The target is FerE, from Gammaproteobacteria: MTVYKISLINCMEQTDIECSDDEYIIDAAEKAGVELPYSCRAGACSTCVCLAISGTYDNSDQSFLDDEQISKGYLLACTAYPTSDVTMYTHLEKNLY

The starting antibody Fv, numbered sequentially along VH and along VL: VH: QVQLQESGPGLVKPSETLSLTCTVSGFSVSSYYWHWVRQAPGKGLEWLGVIDTDGDTNYNTPFTSRLTISVDTSKNQFSLKLSSVTAADTAVYYCAREDAIVFDHWGQGTLVTVSS VL: EIVLTQSPDFQSVTPKEKVTITCRASQSVGYSLHWYQQKPDQSPKLLIKHASNLDSGIPSRFSGSGSGTDFTLTINSLEAEDAATYYCQQLLGLTSTFGQGTKLEIK

A model of the two together, with the target as the first chain:
Amino acid sequence: MTVYKISLINCMEQTDIECSDDEYIIDAAEKAGVELPYSCRAGACSTCVCLAISGTYDNSDQSFLDDEQISKGYLLACTAYPTSDVTMYTHLEKNLY
Amino acid sequence: QVQLQESGPGLVKPSETLSLTCTVSGFSVSSYYWHWVRQAPGKGLEWLGVIDTDGDTNYNTPFTSRLTISVDTSKNQFSLKLSSVTAADTAVYYCAREDAIVFDHWGQGTLVTVSS
Amino acid sequence: EIVLTQSPDFQSVTPKEKVTITCRASQSVGYSLHWYQQKPDQSPKLLIKHASNLDSGIPSRFSGSGSGTDFTLTINSLEAEDAATYYCQQLLGLTSTFGQGTKLEIK
């Protein structure tokens, strides 16, 4: 079990949290007191969408985003595990539509 | 395959309204954020404003009283109207798409000259 | 309002040289800083996104660095086709600003 730093950027505000490689990012955010949007928490909707600008992660549990969106760096925080330190923008559901 | 194309009159008289349309191909105008940017001859890029997926707008401060950005989903277009123009509004006007917090597509630009 | 100040305004450069352009923001923009190239009579072209991420199809001689208020675009072995004007851009929260531009010419 490796613990990574996740930098969450909401607009201009950055908050860093710790997240283990076997823990969903949204769950780690909740433990750190950072509220991220969610609805289904099962990877089937876009409410928890974030945009990774650096780092790597396992996004295989998600079922909403298409391949092009994934290649641009979109991920679902409710079903993503970090595999490195990650920097991401949060609160992006509106940008997706 | 994706294209943005500005259209409208190339010449506008002072005090009148500059009106431009950006026609979007390959994507729905109802998706993404859509921006207008202008560039006066020999000058830098100046951001004008944005319309989001809900039709909400935000305009650069100097333009808040004169600028309107709107969407026509039936024609897959978004538009710019700038009222009470002067010679200072002479510029190349670009439309641009925002995806993933960057402008990933730009129109070719259209020159609008404000002259009597 | 966030002001972006580029330096230099103009630079005359020799092919194969390393070129560095800076952009300073009046307040922190985090990583929300992008670089565009514009050749005469053309639309701007995205080069670097999110301070340091090279856009698809952009040659590896281009690189970006920085965060917060101080950002740098580097061209690590200038080619003649790189003669252009370069702009930094802040974009977030339904607002945007551009730097004033840096024009590169070939000696």

Every structure and outcome here is a model's prediction, and none has been measured in the laboratory.

Q: VH Tyr33 lies against FerE Asn95 and hydrogen-bonds to it, while VL Leu92 covers FerE Cys11 and Met12. What does VH Tyr33→Ser/VL Leu92→Ser do?

A: The candidate comes out behind in the prediction, so the starting design remains the parent, the best design so far. VH Ser33 makes no lasting contact, and VL Ser92 reaches only Met12. Serine is probably too short to replace these side chains.

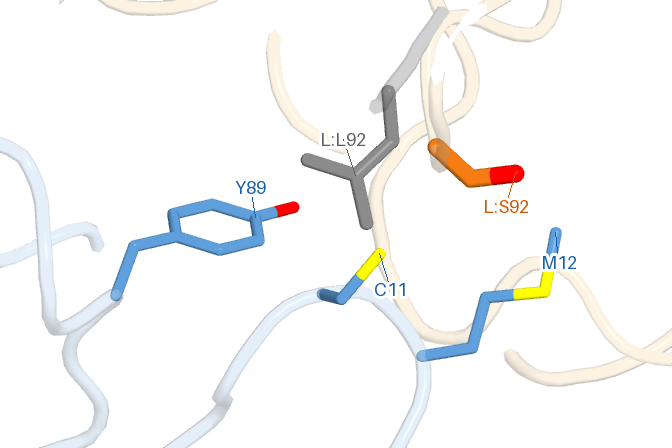
VL Leu92→Ser, with the old side chain gray, the new one orange, and FerE Cys11, Met12 and Tyr89 blue. These views use one predicted model apiece and draw its polar contacts as dashes; a bond that most other predictions lack is treated as absent in the text.

Q: VH Ser31 grazes FerE Tyr97, and VL Asn53 hydrogen-bonds to the backbone of FerE Ile53. How does VH Ser31→Thr/VL Asn53→Tyr fare?

A: The pair is predicted to be harmful and is dropped. VH Thr31 only brushes FerE Leu96 and Tyr97. VL Tyr53 keeps the hydrogen bond and adds packing against FerE Ile53 and Ser54, so the contacts do not explain the setback.

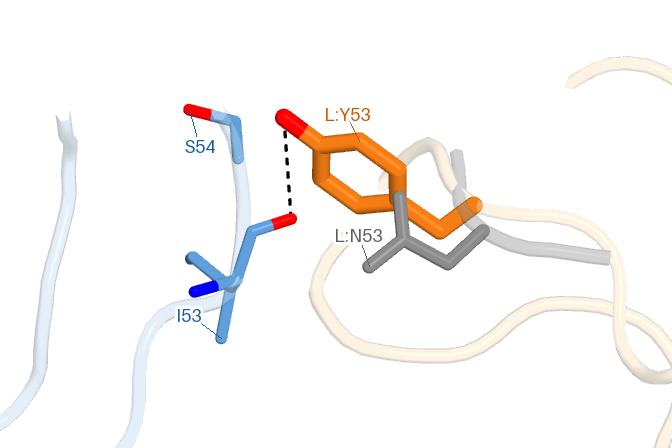
VL Asn53→Tyr beside FerE Ile53 and Ser54.

Q: VH Ile101, in CDR-H3, rests on FerE Leu51 and Tyr89, and VL Leu92, in CDR-L3, on FerE Cys11 and Met12. What follows from VH Ile101→Leu/VL Leu92→Tyr?

A: This candidate is more likely to bind, by the model, and becomes the parent. VH Leu101 keeps both hydrophobic partners. VL Tyr92 retains the old contacts, reaches FerE Tyr89 and hydrogen-bonds to the Cys11 backbone, although VH Tyr32 loses a backbone bond to FerE Tyr97. Tyrosine's ring and hydroxyl may explain the gain, but neither change is tested alone.

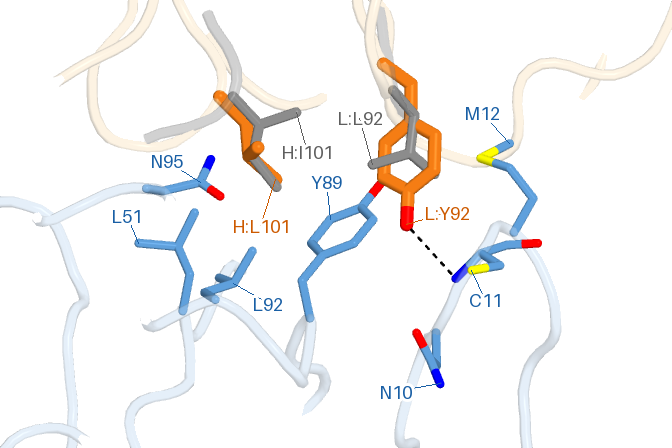
VH Ile101→Leu/VL Leu92→Tyr with FerE Cys11, Met12, Leu51 and Tyr89.

Q: In CDR-L1, VL Tyr31 leans on FerE Ile53 and VL Ser32 hydrogen-bonds to FerE Tyr89. What about VL Tyr31→Asn/Ser32→Arg?

A: It falls far behind in the prediction, and the parent stays. The model cannot place this antibody reliably. Removing a ring from a hydrophobic contact or adding a long charged side chain could be responsible.

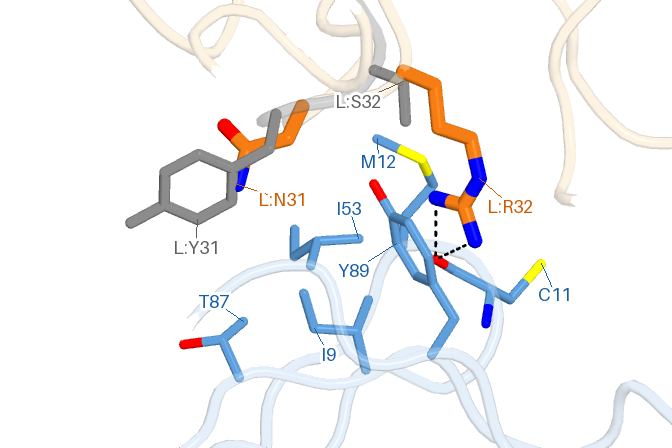
VL Tyr31→Asn/Ser32→Arg near FerE Ile9, Met12, Ile53 and Tyr89.

Q: VL Ser32 bonds to FerE Tyr89, while VL Tyr92 engages FerE Cys11, Met12 and Tyr89. What is the effect of VL Ser32→Leu/Tyr92→Ser?

A: The pair is predicted to be harmless but brings no gain, so it is not kept. VL Ser92 merely skims Met12, while VL Leu32 packs against Tyr89 and the VL Tyr31 backbone gains a hydrogen bond to it. The new CDR-L1 contacts may offset the lost ring.

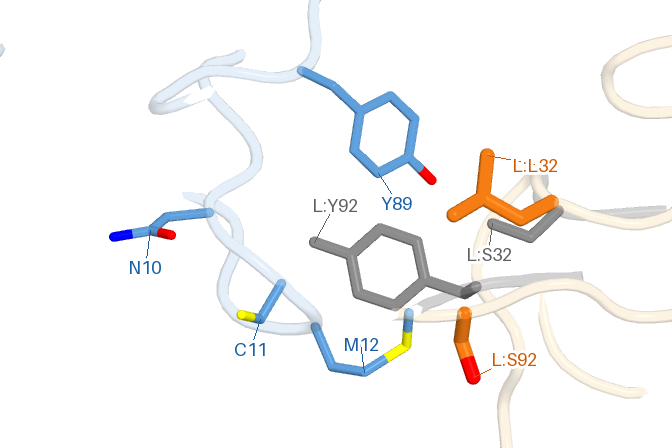
VL Ser32→Leu/Tyr92→Ser with FerE Cys11, Met12 and Tyr89.

Q: In this parent, VH Tyr33 only brushes FerE Lys94 and Asn95, and VL Tyr31 meets FerE Ile53. How does VH Tyr33→His/VL Tyr31→Phe compare?

A: It comes out about level in the prediction, leaving the parent in place. VH His33 grazes Asn95, VL Phe31 covers FerE Ile9, Ile53 and Thr87, and VH Asp54 stops packing against Lys94. The hydroxyl of VL Tyr31 appears dispensable on this largely nonpolar patch.

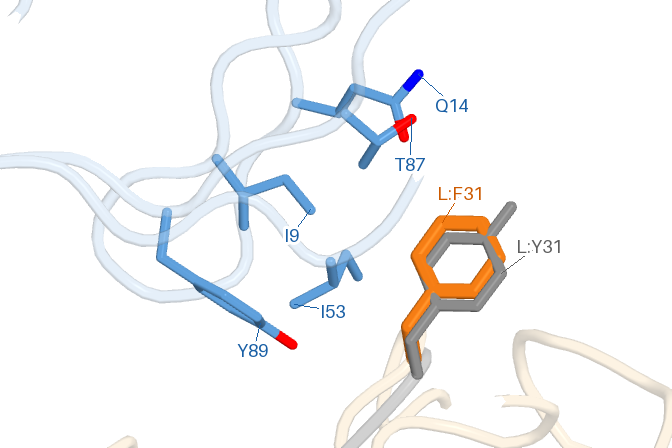
VL Tyr31→Phe among FerE Ile9, Ile53, Thr87 and Tyr89.

Q: VH Thr53 touches FerE Tyr97 and bonds to its backbone. VH Ala100 sits against FerE Leu51 and Tyr74, its own backbone bonding to Tyr74. What happens with VH Thr53→Trp/Ala100→Leu?

A: Binding becomes far less likely, by the model, and both changes are discarded. No trustworthy arrangement of the complex emerges. Both side chains grow, so crowding at either site is a plausible cause.

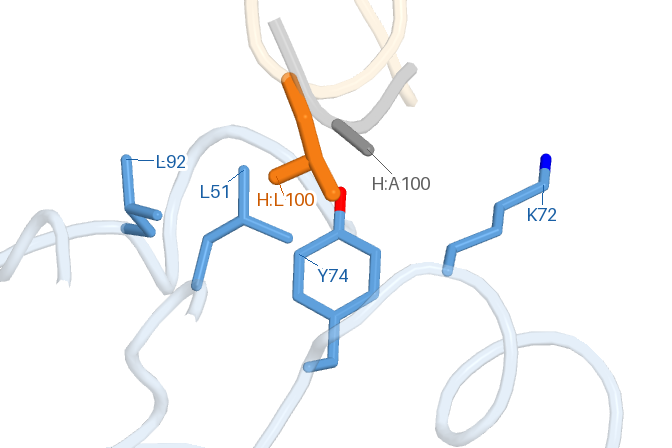
VH Ala100→Leu, laid onto the parent's pose, with FerE Leu51, Lys72, Tyr74 and Leu92.

Q: VH Thr53 holds FerE Tyr97 as before, and VH Glu98 scarcely reaches FerE Asn95. Where does VH Thr53→Gln/Glu98→Thr land?

A: It lands behind in the prediction, and the parent stands. VH Gln53 still touches Tyr97 but loses the hydrogen bond, and VH Thr98 has no stable partner. Packing also disappears between VH Asp54 and FerE Lys94, and between VL Tyr92 and FerE Tyr89. Glutamine may be too long to make the backbone bond.

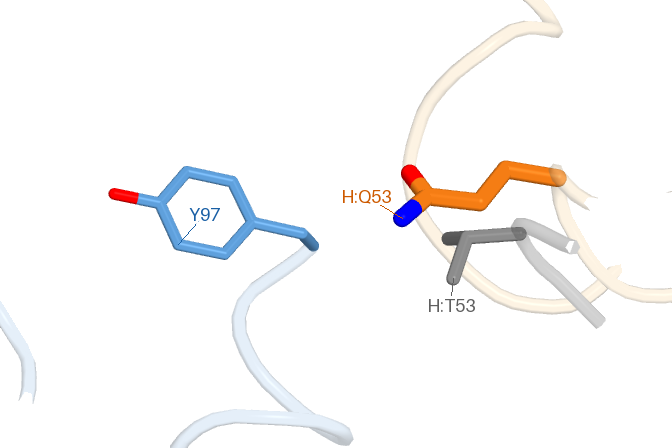
VH Thr53→Gln beside FerE Tyr97, with the parent laid onto the new pose.

Q: VH Ser31 now rests against FerE Tyr97, and VL Tyr31 against FerE Ile53. What comes of VH Ser31→Arg/VL Tyr31→Leu?

A: The prediction is essentially unchanged, and the parent is retained. VH Arg31 makes only glancing contact with FerE Gln69, Leu96 and Tyr97. VL Leu31 preserves the Ile53 contact, suggesting that a hydrophobic side chain can serve here without being aromatic.

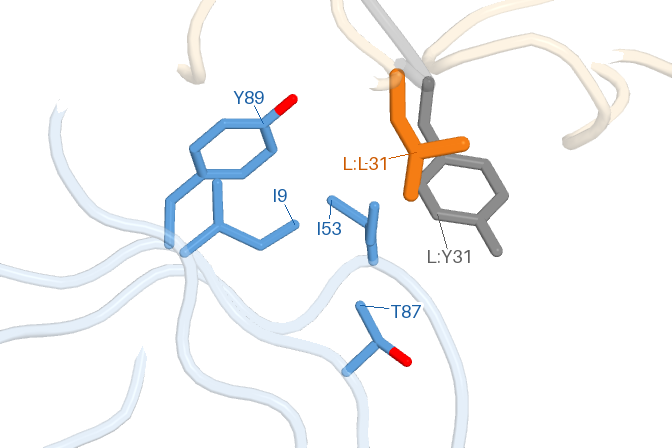
VL Tyr31→Leu with FerE Ile9, Ile53, Thr87 and Tyr89.

Q: VH Leu101 lies on FerE Leu51 and Tyr89, and VL Asn53 bonds to the FerE Ile53 backbone. What does VH Leu101→Ser/VL Asn53→Gly do?

A: It is predicted to be very harmful and is not carried forward. The model finds no convincing placement on FerE. Serine probably leaves the hydrophobic patch poorly covered, and glycine has no side chain to offer a hydrogen bond. Either loss could matter.

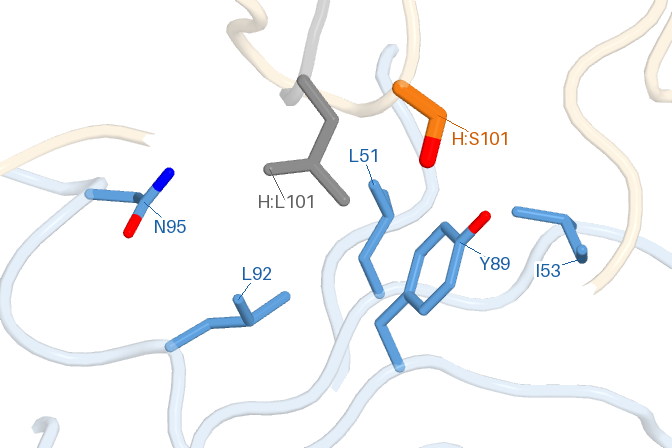
VH Leu101→Ser near FerE Leu51, Tyr89, Leu92 and Asn95.

Q: VH Thr53 bonds to the FerE Tyr97 backbone, and VL Ser32 to FerE Tyr89. How does VH Thr53→Asn/VL Ser32→Arg turn out?

A: It comes out ahead in the prediction and is the new parent. VH Asn53 hydrogen-bonds to the backbones of FerE Lys94 and Tyr97 and to the Lys94 side chain, while VH Tyr32 regains its backbone bond to Tyr97. VL Arg32 lies along Tyr89 and bonds to the FerE Cys11 backbone, two contacts that VL Tyr92 gives up. VH Asp54 also loses its packing against Lys94.

A short amide that both donates and accepts hydrogen bonds seems well suited to VH position 53, though the credit cannot be divided. Since VL Arg32 is accommodated here, its earlier setback probably involves the accompanying VL Asn31.

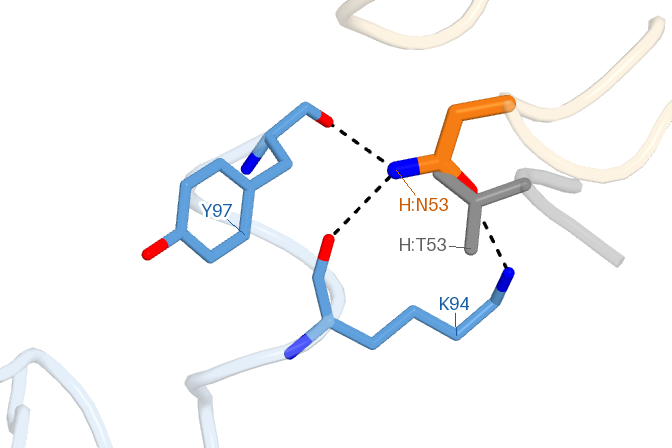
VH Thr53→Asn with FerE Lys94 and Tyr97.

Q: VH Asn53 bonds to FerE Lys94 and Tyr97, and VH Asp104 forms a salt bridge with FerE Lys72. What about VH Asn53→Phe/Asp104→Gly?

A: By the model, this candidate is much less likely to bind, so the parent stays. Its position is too uncertain to assign contacts. Phenylalanine cannot make the amide's hydrogen bonds and glycine cannot pair with lysine, so both may contribute.

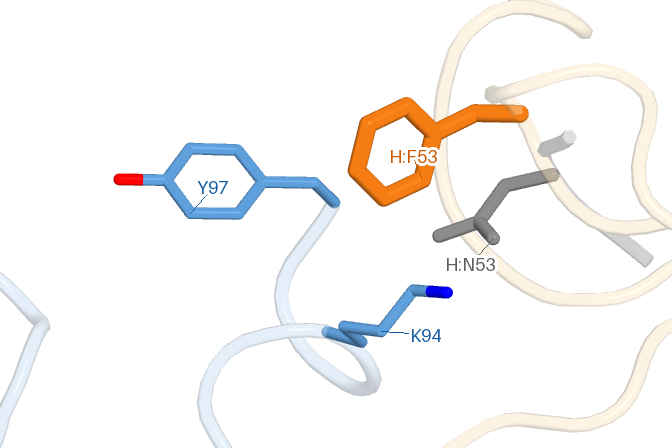
VH Asn53→Phe near FerE Lys94 and Tyr97.

Q: VH Tyr32 pairs backbone to backbone with FerE Tyr97, which VH Asn53 also engages along with FerE Lys94. What results from VH Tyr32→Val/Asn53→Asp?

A: The changes are predicted to be harmful and are set aside. VH Val32 keeps the backbone bond and adds packing against Tyr97, but VH Asp53 hardly contacts either partner. Despite the nearby lysine, aspartate may fit poorly because its charged side chain cannot donate hydrogen bonds.

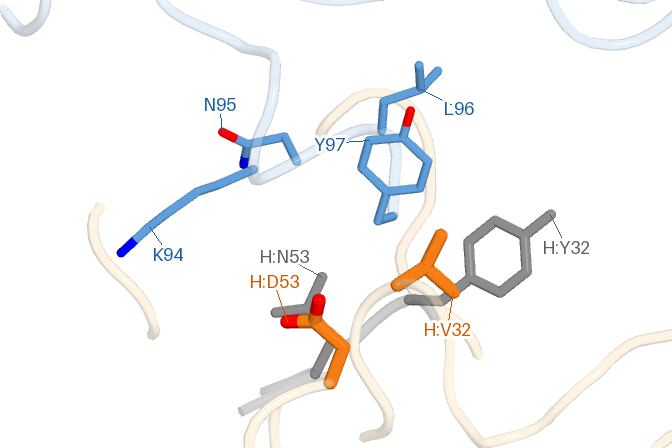
VH Tyr32→Val/Asn53→Asp with FerE Lys94, Asn95, Leu96 and Tyr97.

Q: VH Asn53 has its bonds to FerE Lys94 and Tyr97, and VL Tyr92 covers FerE Cys11 and Met12. How does VH Asn53→Glu/VL Tyr92→Ala fare?

A: The prediction puts it far behind the parent, which is kept. No dependable complex is modelled. Glutamate also lacks a side-chain donor, and alanine offers little surface to Met12, so the two losses may compound.

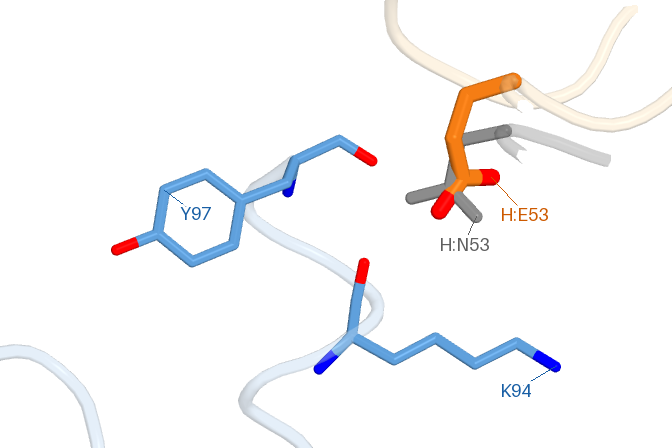
VH Asn53→Glu beside FerE Lys94 and Tyr97.

Q: VH Tyr32 meets FerE Tyr97 through its backbone, and VL Gly30 just grazes FerE Met12. What is the effect of VH Tyr32→His/VL Gly30→Val?

A: The pair is predicted to be helpful, and this candidate becomes the parent. VH His32 keeps the backbone bond and also packs against Tyr97. VL Val30 contacts FerE Ile9 and Met12, VL Val29 and Arg32 join it on Met12, and the VL Tyr31 backbone bonds to FerE Tyr89. VH Asp99 and Ala100 lose their hydrogen bonds to FerE Tyr74, and VH Asp104 its salt bridge to FerE Lys72. The added packing plausibly outweighs these polar losses.

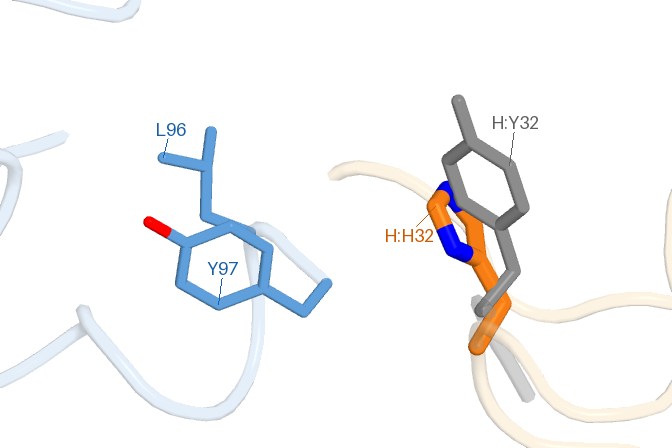
VH Tyr32→His with FerE Leu96 and Tyr97.

Q: VL Val30 sits on FerE Ile9 and Met12. VL Arg32 touches FerE Met12 and Tyr89 and bonds to the FerE Cys11 backbone. What follows from VL Val30→Ser/Arg32→Phe?

A: The candidate is far less likely to bind, by the model, and is dropped. VL Ser30 keeps only Met12. VL Phe32 touches Ile9, Cys11, Met12 and Tyr89 but makes no hydrogen bond. Although VL Tyr31 gains packing against Tyr89, VL Val29 leaves Met12 and VH Leu101 leaves FerE Leu51. A rigid ring beside a smaller neighbour may unsettle the fit of both chains.

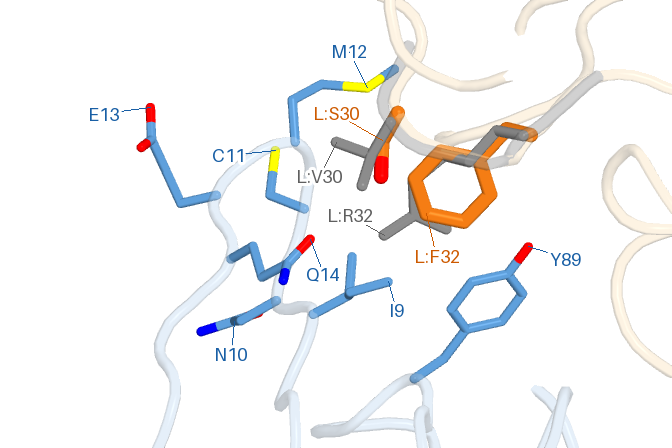
VL Val30→Ser/Arg32→Phe among FerE Ile9, Cys11, Met12 and Tyr89.

Q: VH His32 engages FerE Tyr97, and VH Asp99 lies against FerE Lys72 in a salt bridge. What happens with VH His32→Met/Asp99→Trp?

A: It comes out behind in the prediction, so the parent remains. VH Met32 keeps the Tyr97 contacts and adds FerE Leu96, while VH Trp99 rests on FerE Glu68 and Lys72. VH Asp104 regains its bridge to Lys72, but VH Tyr33 packing and a VH Asn53 bond to FerE Lys94 disappear, as does VL Val29 packing on FerE Met12. The extra bulk apparently cannot repay these losses and that of the original charge pair.

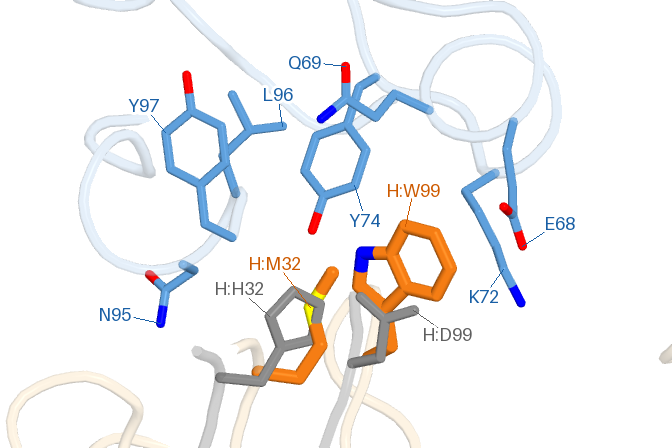
VH His32→Met/Asp99→Trp with FerE Glu68, Lys72, Leu96 and Tyr97.

The best design overall carries VH Tyr32→His/Thr53→Asn/Ile101→Leu and VL Gly30→Val/Ser32→Arg/Leu92→Tyr, and it finishes far ahead of the start in the prediction, with a confidently modelled interface: VH: QVQLQESGPGLVKPSETLSLTCTVSGFSVSSHYWHWVRQAPGKGLEWLGVIDNDGDTNYNTPFTSRLTISVDTSKNQFSLKLSSVTAADTAVYYCAREDALVFDHWGQGTLVTVSS VL: EIVLTQSPDFQSVTPKEKVTITCRASQSVVYRLHWYQQKPDQSPKLLIKHASNLDSGIPSRFSGSGSGTDFTLTINSLEAEDAATYYCQQLYGLTSTFGQGTKLEIK

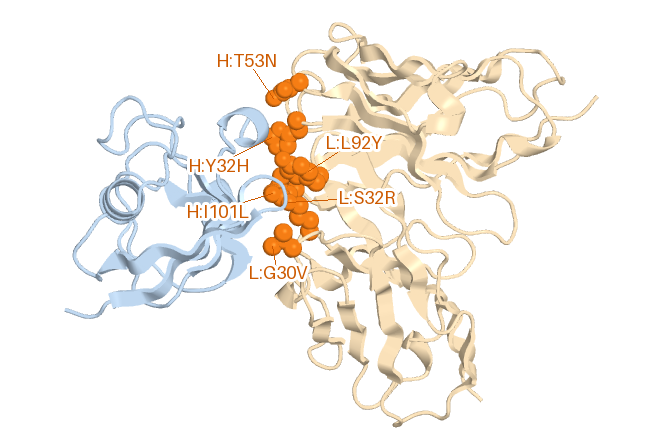
The final complex, with FerE pale blue, the antibody pale orange and side chains that differ from the start as orange spheres.

Against FerE, the predictions favor hydrophobic cover combined with well-placed hydrogen bonds to the target's backbone. The cover comes from VH Leu101 on FerE Leu51 and Tyr89, VL Val30 and Tyr92 around FerE Met12, and tyrosine, phenylalanine or leucine at VL position 31 on FerE Ile53. Backbone bonds run from VL Arg32 to FerE Cys11, VL Asn53 to FerE Ile53, VH His32 to FerE Tyr97, and VH Asn53 to FerE Lys94 and Tyr97. The favored design also meets lysines with acids, placing VH Asp52 and Asp54 at FerE Lys94 and VH Asp99 at FerE Lys72.

The predictions disfavor candidates with acidic, longer or aromatic side chains at VH position 53, added bulk at VH positions 99 and 100, small polar residues at VH position 101 or VL positions 30 and 31, or phenylalanine at VL position 32. Shrinking VL position 92 is tolerated only alongside VL Leu32 among these candidates. Because every change comes paired with another, these preferences for single positions remain inferences.